Biochemist: The target is a lipocalin-like domain-containing protein from Methylocystaceae.

Target sequence: MFASHRACVSEIERQYADDQRRIAEKTVEADGSSRETSLETSGIERTGTNDVRYQATIWYHHGRVRTDLGKIETSHSFETRLQECKGAMLHMSGETGYTLSTFEPWKKSAP

Starting nanobody, numbered sequentially along the chain: DVQLQASGGGSVQAGGSLRLSCVASQNLSRFIIVGWYRQVPGSQRERVALIGIKRAIYAGSVEGRFTISRDNAKNSIYLQMNNLKPEDSAVYYCRARGSEEYWGQGTQVTVSS

The predicted pose of the binder on its target:
Amino acid sequence: MFASHRACVSEIERQYADDQRRIAEKTVEADGSSRETSLETSGIERTGTNDVRYQATIWYHHGRVRTDLGKIETSHSFETRLQECKGAMLHMSGETGYTLSTFEPWKKSAP
Amino acid sequence: DVQLQASGGGSVQAGGSLRLSCVASQNLSRFIIVGWYRQVPGSQRERVALIGIKRAIYAGSVEGRFTISRDNAKNSIYLQMNNLKPEDSAVYYCRARGSEEYWGQGTQVTVSS
Repeated sequence: MFASHRACVSEIERQYADDQRRIAEKTVEADGSSRETSLETSGIERTGTNDVRYQATIWYHHGRVRTDLGKIETSHSFETRLQECKGAMLHMSGETGYTLSTFEPWKKSAP
Repeated sequence: DVQLQASGGGSVQAGGSLRLSCVASQNLSRFIIVGWYRQVPGSQRERVALIGIKRAIYAGSVEGRFTISRDNAKNSIYLQMNNLKPEDSAVYYCRARGSEEYWGQGTQVTVSS
């Protein structure tokens, strides 16, 4: 419970900024391994006079080279975030990380 | 209260295609993540495909053959299934998650050799 609607919205703004700081562009290492974190959101939205909503999905992707298979194995997980200020009351929910592995051919760099 | 109505299942020969649809009774944009799951009798329900706003992920067994999409203007979630195989036979369930979780009643897909 917050002292005011504005104080509740400030907490949502703090969370949004934190989620934005999690974004990491895909980097591919010399061995072909990779990491990426991305954020999908429509941002902080006004949904009524004293109602504000923040919805986001944070996607995590971790690729590693499987030299035994000649493939890159990418693990995928996600975290959803729903935060709503109804007046000064913050409601929070979310679903945490599910991992689906995908595989793609790995091509060594030409000598 | 939200209802999800799945449709588009049926019987097809291996190599064929089907398009599943799932219509939500309320504004689909309320749901940050939506997806399709499938289940054969005696097995756990498995994730087939998930989509956030634009980004989708797929089970390895269907990647490259299936495409999930959502159309918030039509309150609809789709699964385009190409190059179907007998092992794709299952009841397919759509799912929408926001503050609460909702499931469709399922639509049967049967793929013959």

All the structures and binding effects we discuss are predictions, not measurements. For the first trial, which direction does binding move with R55Y/G98Y?

Structural biologist: Sharply downward, in the prediction. The binder's Arg55, in CDR2, forms a salt bridge with target Glu36, hydrogen-bonds to Ser38 and His61, and lies against Glu40, Trp59 and His61. Tyrosine cannot supply that positive charge. Binder Gly98, in CDR3, only grazes target Leu82 and Ser93. The variant has no reliable pose, so this trial cannot apportion the blame.

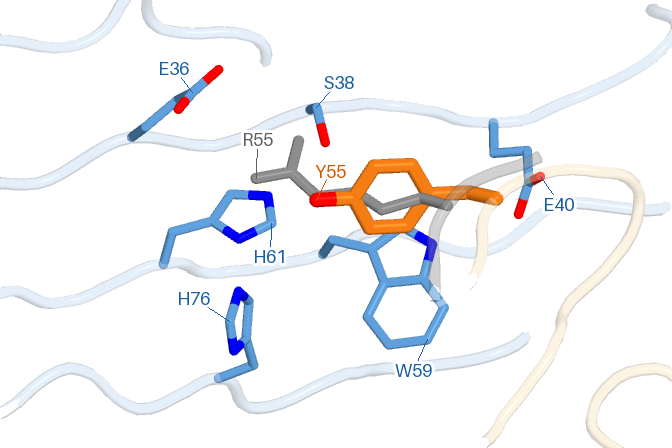
R55Y near target Glu36, Ser38, Glu40, Trp59 and His61, with the old side chain gray, the new one orange and target residues blue. Only one of the repeated predictions is pictured each time, with dashes for its possible hydrogen bonds; some don't hold up in repeat predictions, and the text doesn't count them.

Biochemist: What is the net effect of Y58K/G98N on the starting design?

Structural biologist: A large predicted loss in binding. Binder Tyr58, in CDR2, only brushes target Leu100 and Thr102, and binder Gly98 is similarly peripheral, yet the variant cannot be placed with confidence. Such faint contacts don't explain the result.

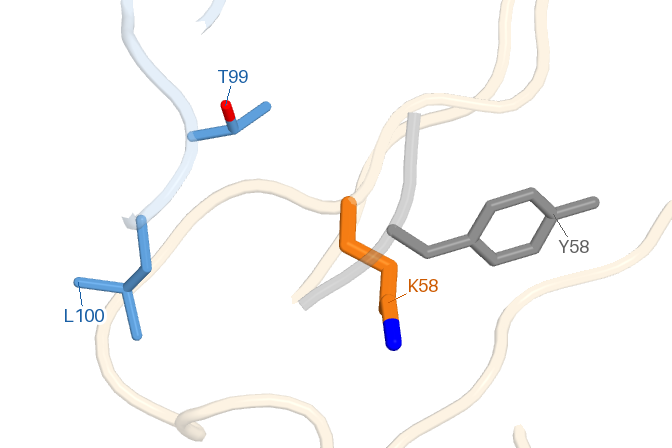
Y58K with target Thr99 and Leu100.

Biochemist: Could S29T/R55K/R97E boost affinity for the target?

Structural biologist: No, predicted binding falls steeply, with no dependable pose. In CDR1, Ser29 has a backbone hydrogen bond with target Gln55. Lysine at binder position 55 keeps the charge but lacks arginine's branched hydrogen-bonding group, while R97E puts an acid in CDR3 near target Glu95. Either might hurt, though neither is isolated here.

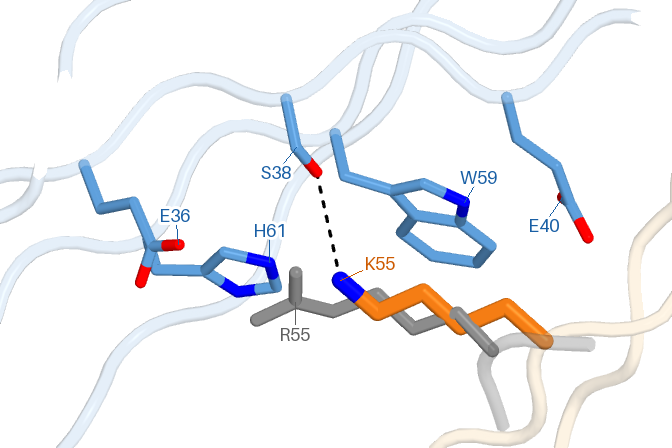
R55K with target Glu36, Ser38, Glu40, Trp59 and His61.

Biochemist: Does R55Y alone bring about stronger binding than that of the running best?

Structural biologist: No, modelled binding weakens greatly. This mutation by itself leaves the binder without a convincing pose. I infer that arginine suits this patch because it can pair with a target glutamate while lying against Trp59. Tyrosine offers a flat surface but no charge.

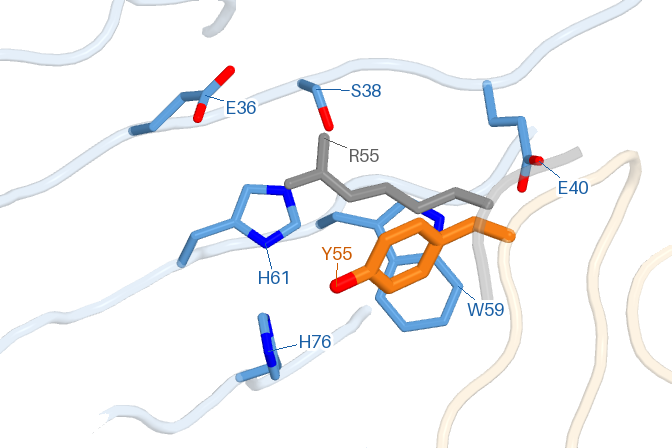
R55Y alone, among target Glu36, Glu40, Trp59, His61 and His76.

Biochemist: Could G52V/R55Y give the binder a tighter hold?

Structural biologist: No, a far looser hold is predicted. Binder Gly52, in CDR2, makes only glancing contact with target Glu40 and Trp59, and where the valine would sit is uncertain. Since R55Y is so damaging alone, we learn little about position 52.

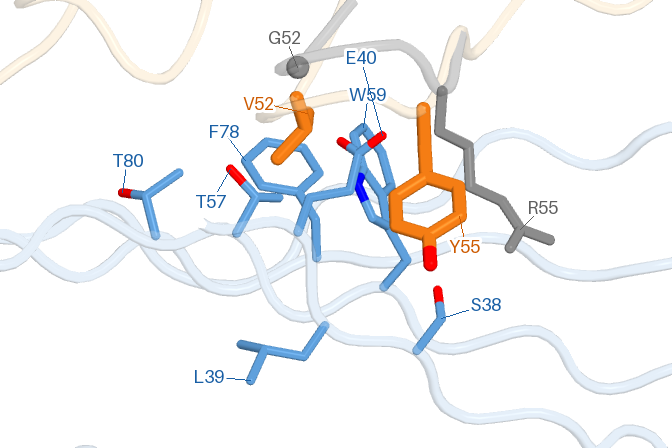
G52V/R55Y laid onto the earlier design's pose, with target Glu40, Thr57, Trp59 and Phe78.

Biochemist: Which way does binding move with I53T/K54D?

Structural biologist: A long way down, as computed, and no clear pose remains. Both original CDR2 residues have backbone hydrogen bonds with target Glu40, and binder Ile53 also rests on target Glu40 and Thr41. Threonine offers less nonpolar surface, and aspartate brings a negative charge beside that glutamate, so poorer packing and repulsion are both plausible.

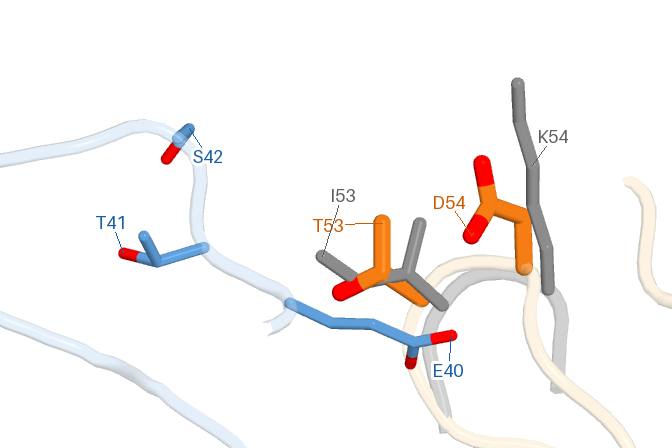
I53T/K54D with target Glu40, Thr41 and Ser42.

Biochemist: What is the net effect when the running best becomes the R95P/R97Y variant?

Structural biologist: A heavy loss in predicted binding. In CDR3, Arg95 forms a salt bridge with target Glu95, while binder Arg97 skims target Gly94 and Glu95. Both positive charges disappear, and proline may also distort the base of the loop. The variant has no trustworthy pose in which to check either idea.

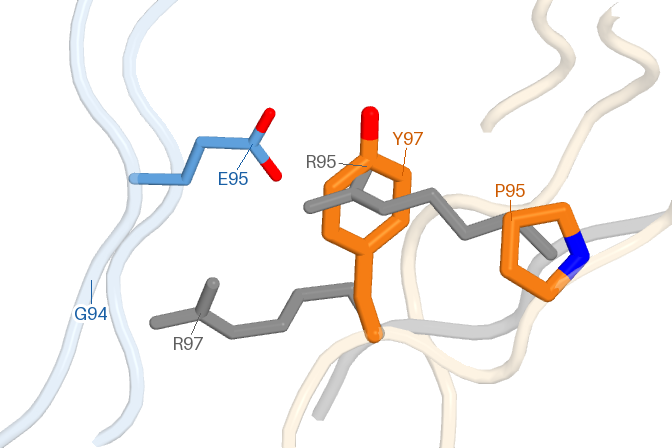
R95P/R97Y superimposed on the earlier design's pose, with target Gly94 and Glu95.

Biochemist: Could S29A/G52S/R97N raise affinity?

Structural biologist: No, it is expected to reduce binding greatly, and the docking becomes uncertain. Alanine could in principle keep the backbone hydrogen bond between binder position 29 and target Gln55, and binder Gly52 and Arg97 hardly reach the target. The contacts point to no clear culprit.

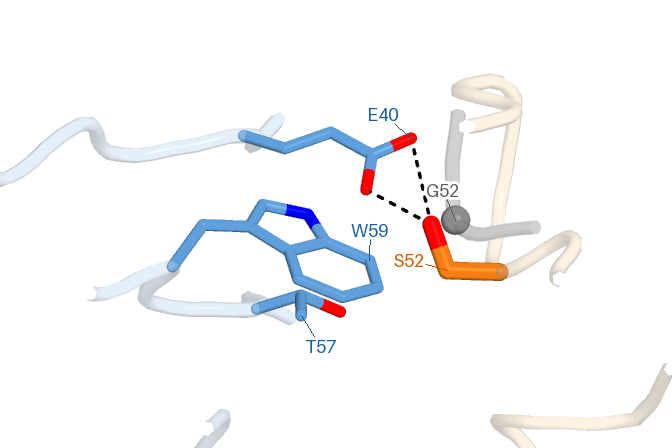
G52S with target Glu40, Thr57 and Trp59.

Biochemist: Could L50N tighten the hold?

Structural biologist: Yes, the predicted hold is tighter, and this becomes the running best. Asn50 in CDR2 rests against target Phe78, as leucine does. The differences lie nearby: binder Ile57 gains packing against target Phe78 and Tyr98, while binder Arg55 loses its hydrogen bond to target His61. The benefit may come from how the loop settles, more than from polarity at position 50.

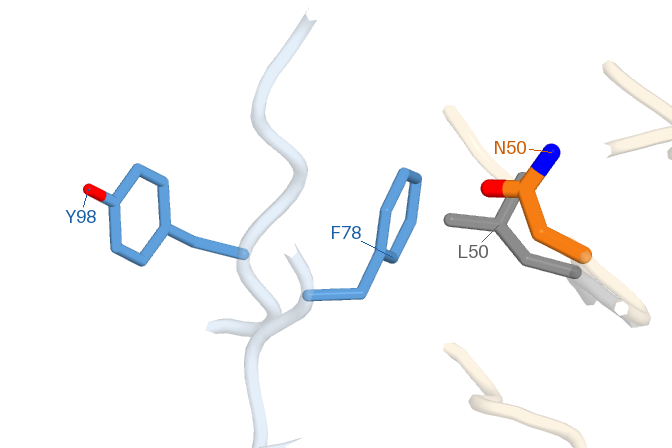
L50N with target Phe78 and Tyr98.

Biochemist: Does adding I32V/S99Q bring about stronger binding?

Structural biologist: Yes, stronger binding is predicted, and both mutations carry forward. Val32 in CDR1 keeps isoleucine's contacts with target Gln55, Ala56 and Thr80. In CDR3, Ser99 scarcely reaches the target, whereas Gln99 lies against target Leu82 and hydrogen-bonds to Glu84 and Ser93. Binder Gly98 also gains a backbone hydrogen bond with target Ser93. Glutamine's longer reach and its amide, both donor and acceptor, seem to suit these polar strand residues, though the pair must share the credit.

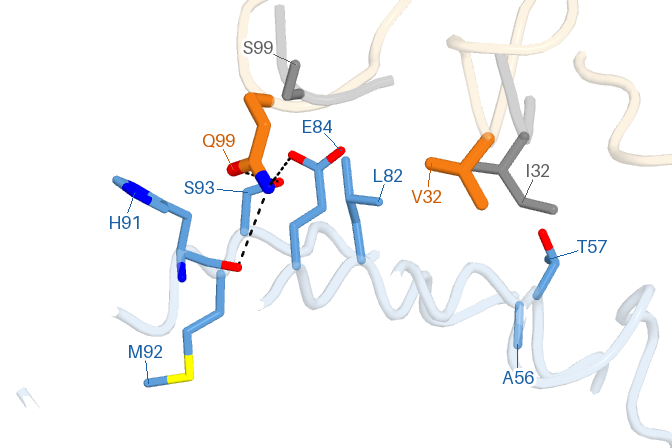
I32V/S99Q with target Ala56, Leu82, Glu84, His91, Met92 and Ser93.

Biochemist: Which direction does binding move with V32T/N50I/G52L?

Structural biologist: Upward in the prediction, making this the running best. Binder Leu52 now presses against target Trp59 and Phe78, aromatic rings well suited to a nonpolar partner. Binder Thr32 keeps target Gln55 and Thr80 and trades Ala56 for Leu82, while binder Ile50 only grazes Phe78.

The neighbours adjust too. Binder Ile33 leaves those two rings and meets target Glu95, binder Ile53 reaches target Gln55, and binder Ser29 gains a backbone hydrogen bond with target Arg53. Filling the space beside the rings is an attractive explanation, but no mutation is isolated.

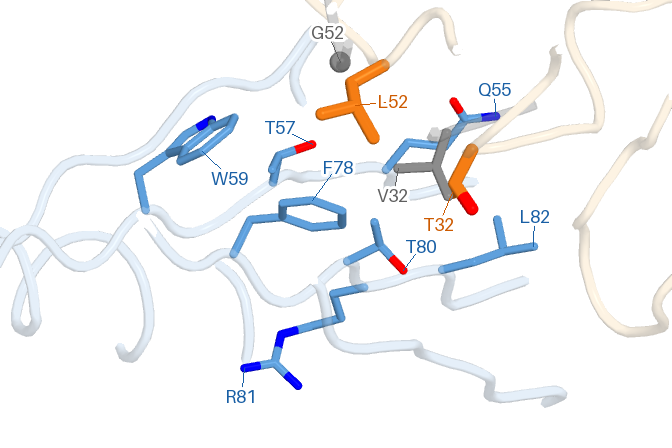
V32T and G52L with target Gln55, Trp59, Phe78, Thr80 and Leu82.

Biochemist: What is the net effect of R95H on that design?

Structural biologist: A large computed loss. Binder Arg95's salt bridge with target Glu95 vanishes, and His95 finds no stable contact. Histidine is shorter and mostly uncharged, so it probably cannot stand in. Binder Arg97 gains packing on target Glu95, but binder Thr32, Lys54 and Gln99 each lose some packing.

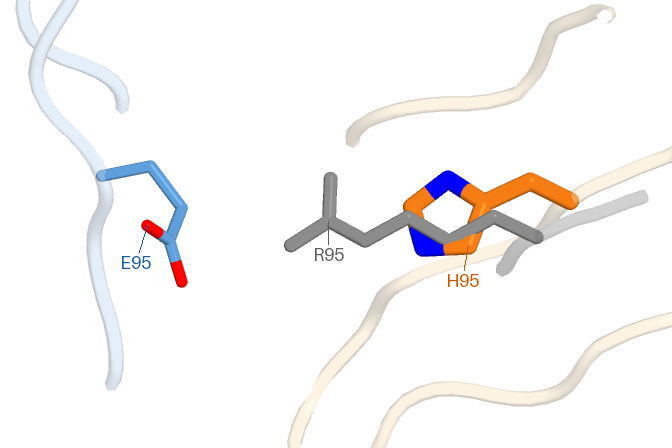
R95H with target Glu95.

Biochemist: Could L52A/I53P/Q99Y boost affinity?

Structural biologist: No, predicted binding drops a great deal, leaving no credible pose. Alanine gives up the bulk that binder Leu52 sets against target Trp59 and Phe78. Proline constrains CDR2 where Ile53 meets target Thr41, Gln55 and Ala56. Tyrosine replaces the amide of binder Gln99, which by now hydrogen-bonds to the target backbone from His91 to Ser93 as well. Any of these could matter.

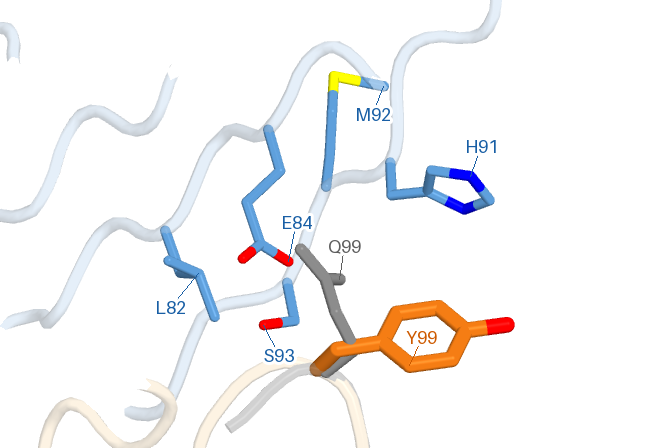
Q99Y laid onto the earlier design's pose, with target Leu82, Glu84, His91, Met92 and Ser93.

Biochemist: Could R30H/L52W/I53H give a tighter hold?

Structural biologist: No, the modelled hold is much looser, and the binder's placement is unresolved. Arg30 in CDR1 only skirts target Arg53, Gln55 and Leu82, whereas binder Leu52 and Ile53 sit directly on the target's strands. Tryptophan and histidine may fit poorly where those aliphatic side chains lie, but that remains an inference.

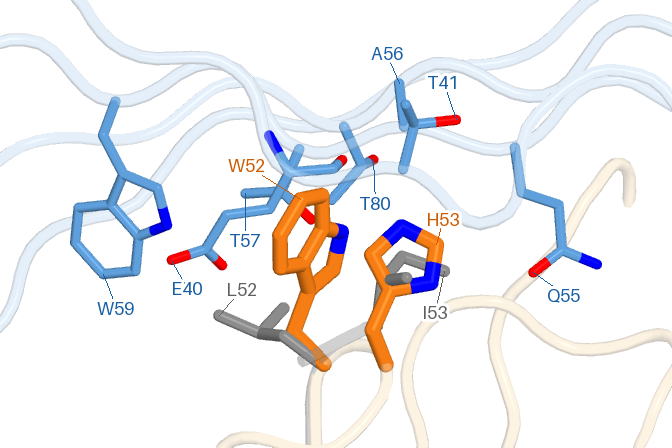
L52W and I53H overlaid on the earlier design's pose, with target Glu40, Thr41, Gln55, Ala56 and Trp59.

Biochemist: Does F31L bring about stronger binding than that of the running best?

Structural biologist: No, predicted binding weakens greatly. Phe31 in CDR1 only brushes target Gln55, and leucine only brushes target Arg53. Backbone-mediated hydrogen bonds disappear between binder Ser29 and target Gln55, and between binder Gln99 and target Met92. Position 31's own contacts don't explain so large an effect; perhaps the ring supports the shape of CDR1.

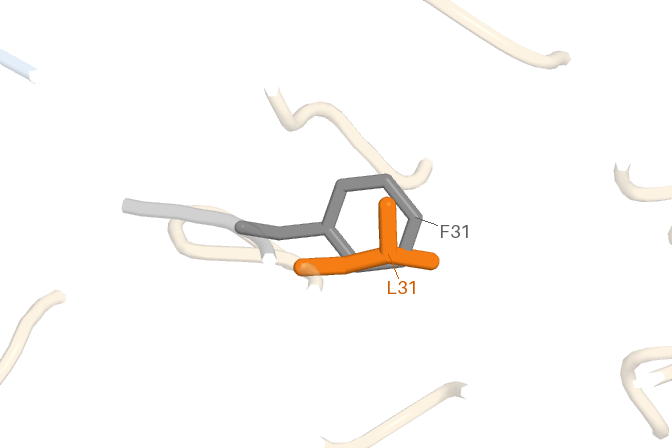
F31L, with no target residue close enough to be drawn.

Biochemist: Where does binding go with R95G?

Structural biologist: Far downward, by prediction, with no settled pose. Glycine removes the side chain that pairs with target Glu95 and may loosen CDR3. Together with the histidine result, this suggests that binder position 95 needs a long, positively charged side chain.

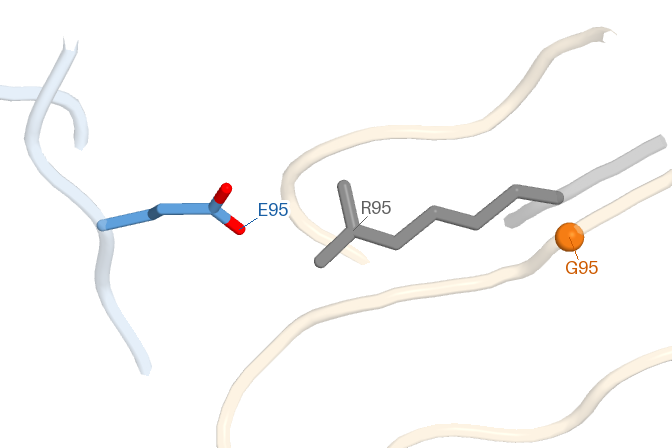
R95G with target Glu95.

Biochemist: What is the net effect of L52F?

Structural biologist: A predicted loss, though milder than the last. Binder Phe52 keeps target Trp59 and Phe78 and adds Thr57 and Thr80, and binder Ile53 and Lys54 regain backbone hydrogen bonds with target Glu40. However, binder Arg55 loses the salt bridge it makes with Glu40 in the running best, and binder Gln99 loses hydrogen bonds to the backbone of target Met92 and Ser93. The larger ring may shift the binder, gaining local packing at the expense of polar contacts elsewhere.

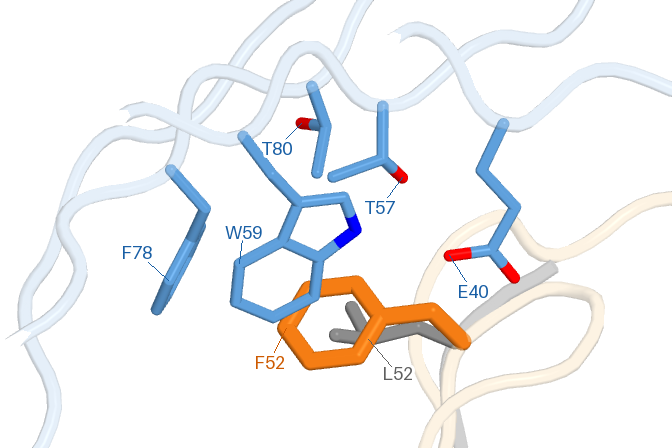
L52F with target Glu40, Thr57, Trp59, Phe78 and Thr80.

Biochemist: Could S29L improve affinity?

Structural biologist: No, binding is expected to stay about level, so the running best keeps serine. Binder Leu29 retains the backbone hydrogen bond with target Gln55 and drops the one with Arg53. A position that works through backbone contacts may care little about its side chain.

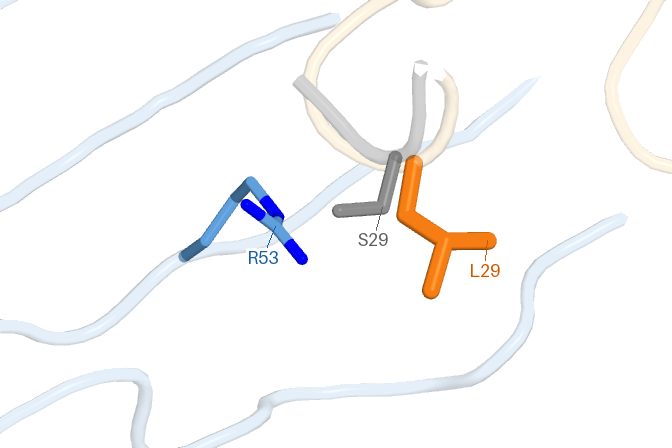
S29L with target Arg53.

Biochemist: Could F31Q/K54N/R97Q give the binder a firmer hold?

Structural biologist: No, a much looser one is predicted, without a reliable pose. In the running best, binder Lys54 lies against target Glu40, and binder Arg97 forms a salt bridge with target Glu95. The variant removes both positive charges and also replaces binder Phe31, already sensitive to leucine. Their separate effects are unknown.

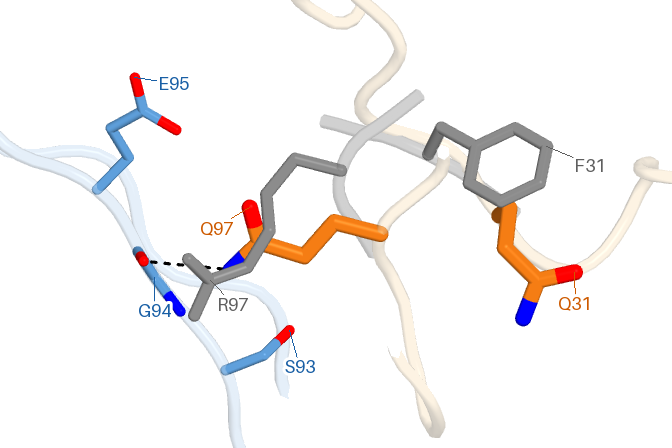
F31Q and R97Q with target Ser93, Gly94 and Glu95.

Biochemist: Which design is best overall?

Structural biologist: The one reached through L50N, then I32V/S99Q, then V32T/N50I/G52L. It differs from the start by I32T/L50I/G52L/S99Q and is predicted to bind far better, with a confidently modelled interface.

Final sequence: DVQLQASGGGSVQAGGSLRLSCVASQNLSRFTIVGWYRQVPGSQRERVAIILIKRAIYAGSVEGRFTISRDNAKNSIYLQMNNLKPEDSAVYYCRARGQEEYWGQGTQVTVSS

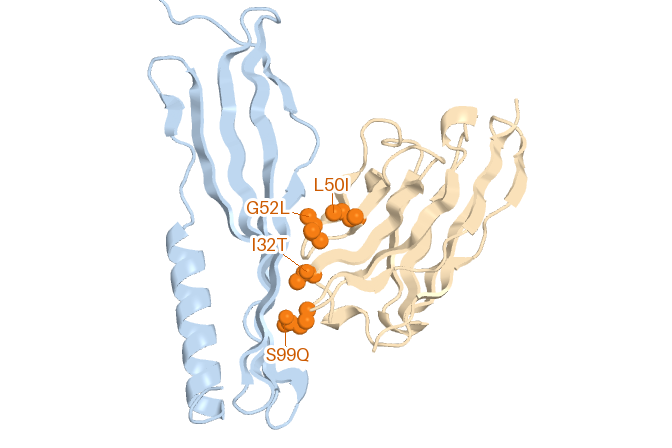
The whole final complex, with the target pale blue, the binder pale orange and side chains that differ from the start as orange spheres.

Biochemist: So what does this target want from a binder?

Structural biologist: The predictions favor positive charges facing its glutamates: binder Arg55 and Lys54 by target Glu40, and binder Arg95 and Arg97 by target Glu95. Single mutations make the case strongest for Arg55 and Arg95.

Between those sites, they favor medium-sized nonpolar side chains, with binder Leu52 on target Trp59 and Phe78, supported by binder Ile33, Ile53 and Ile57. They also favor a long, neutral amide at binder position 99, reaching target Glu84 and the strand from His91 to Ser93, although that glutamine arrives with another mutation. Binder positions 29, 32 and 50 appear more accommodating.

They argue against removing the key arginines, enlarging Leu52 to an aromatic ring, or replacing Phe31 merely because it hardly meets the target. Less certainly, they also disfavor putting acidic side chains opposite the target's glutamates.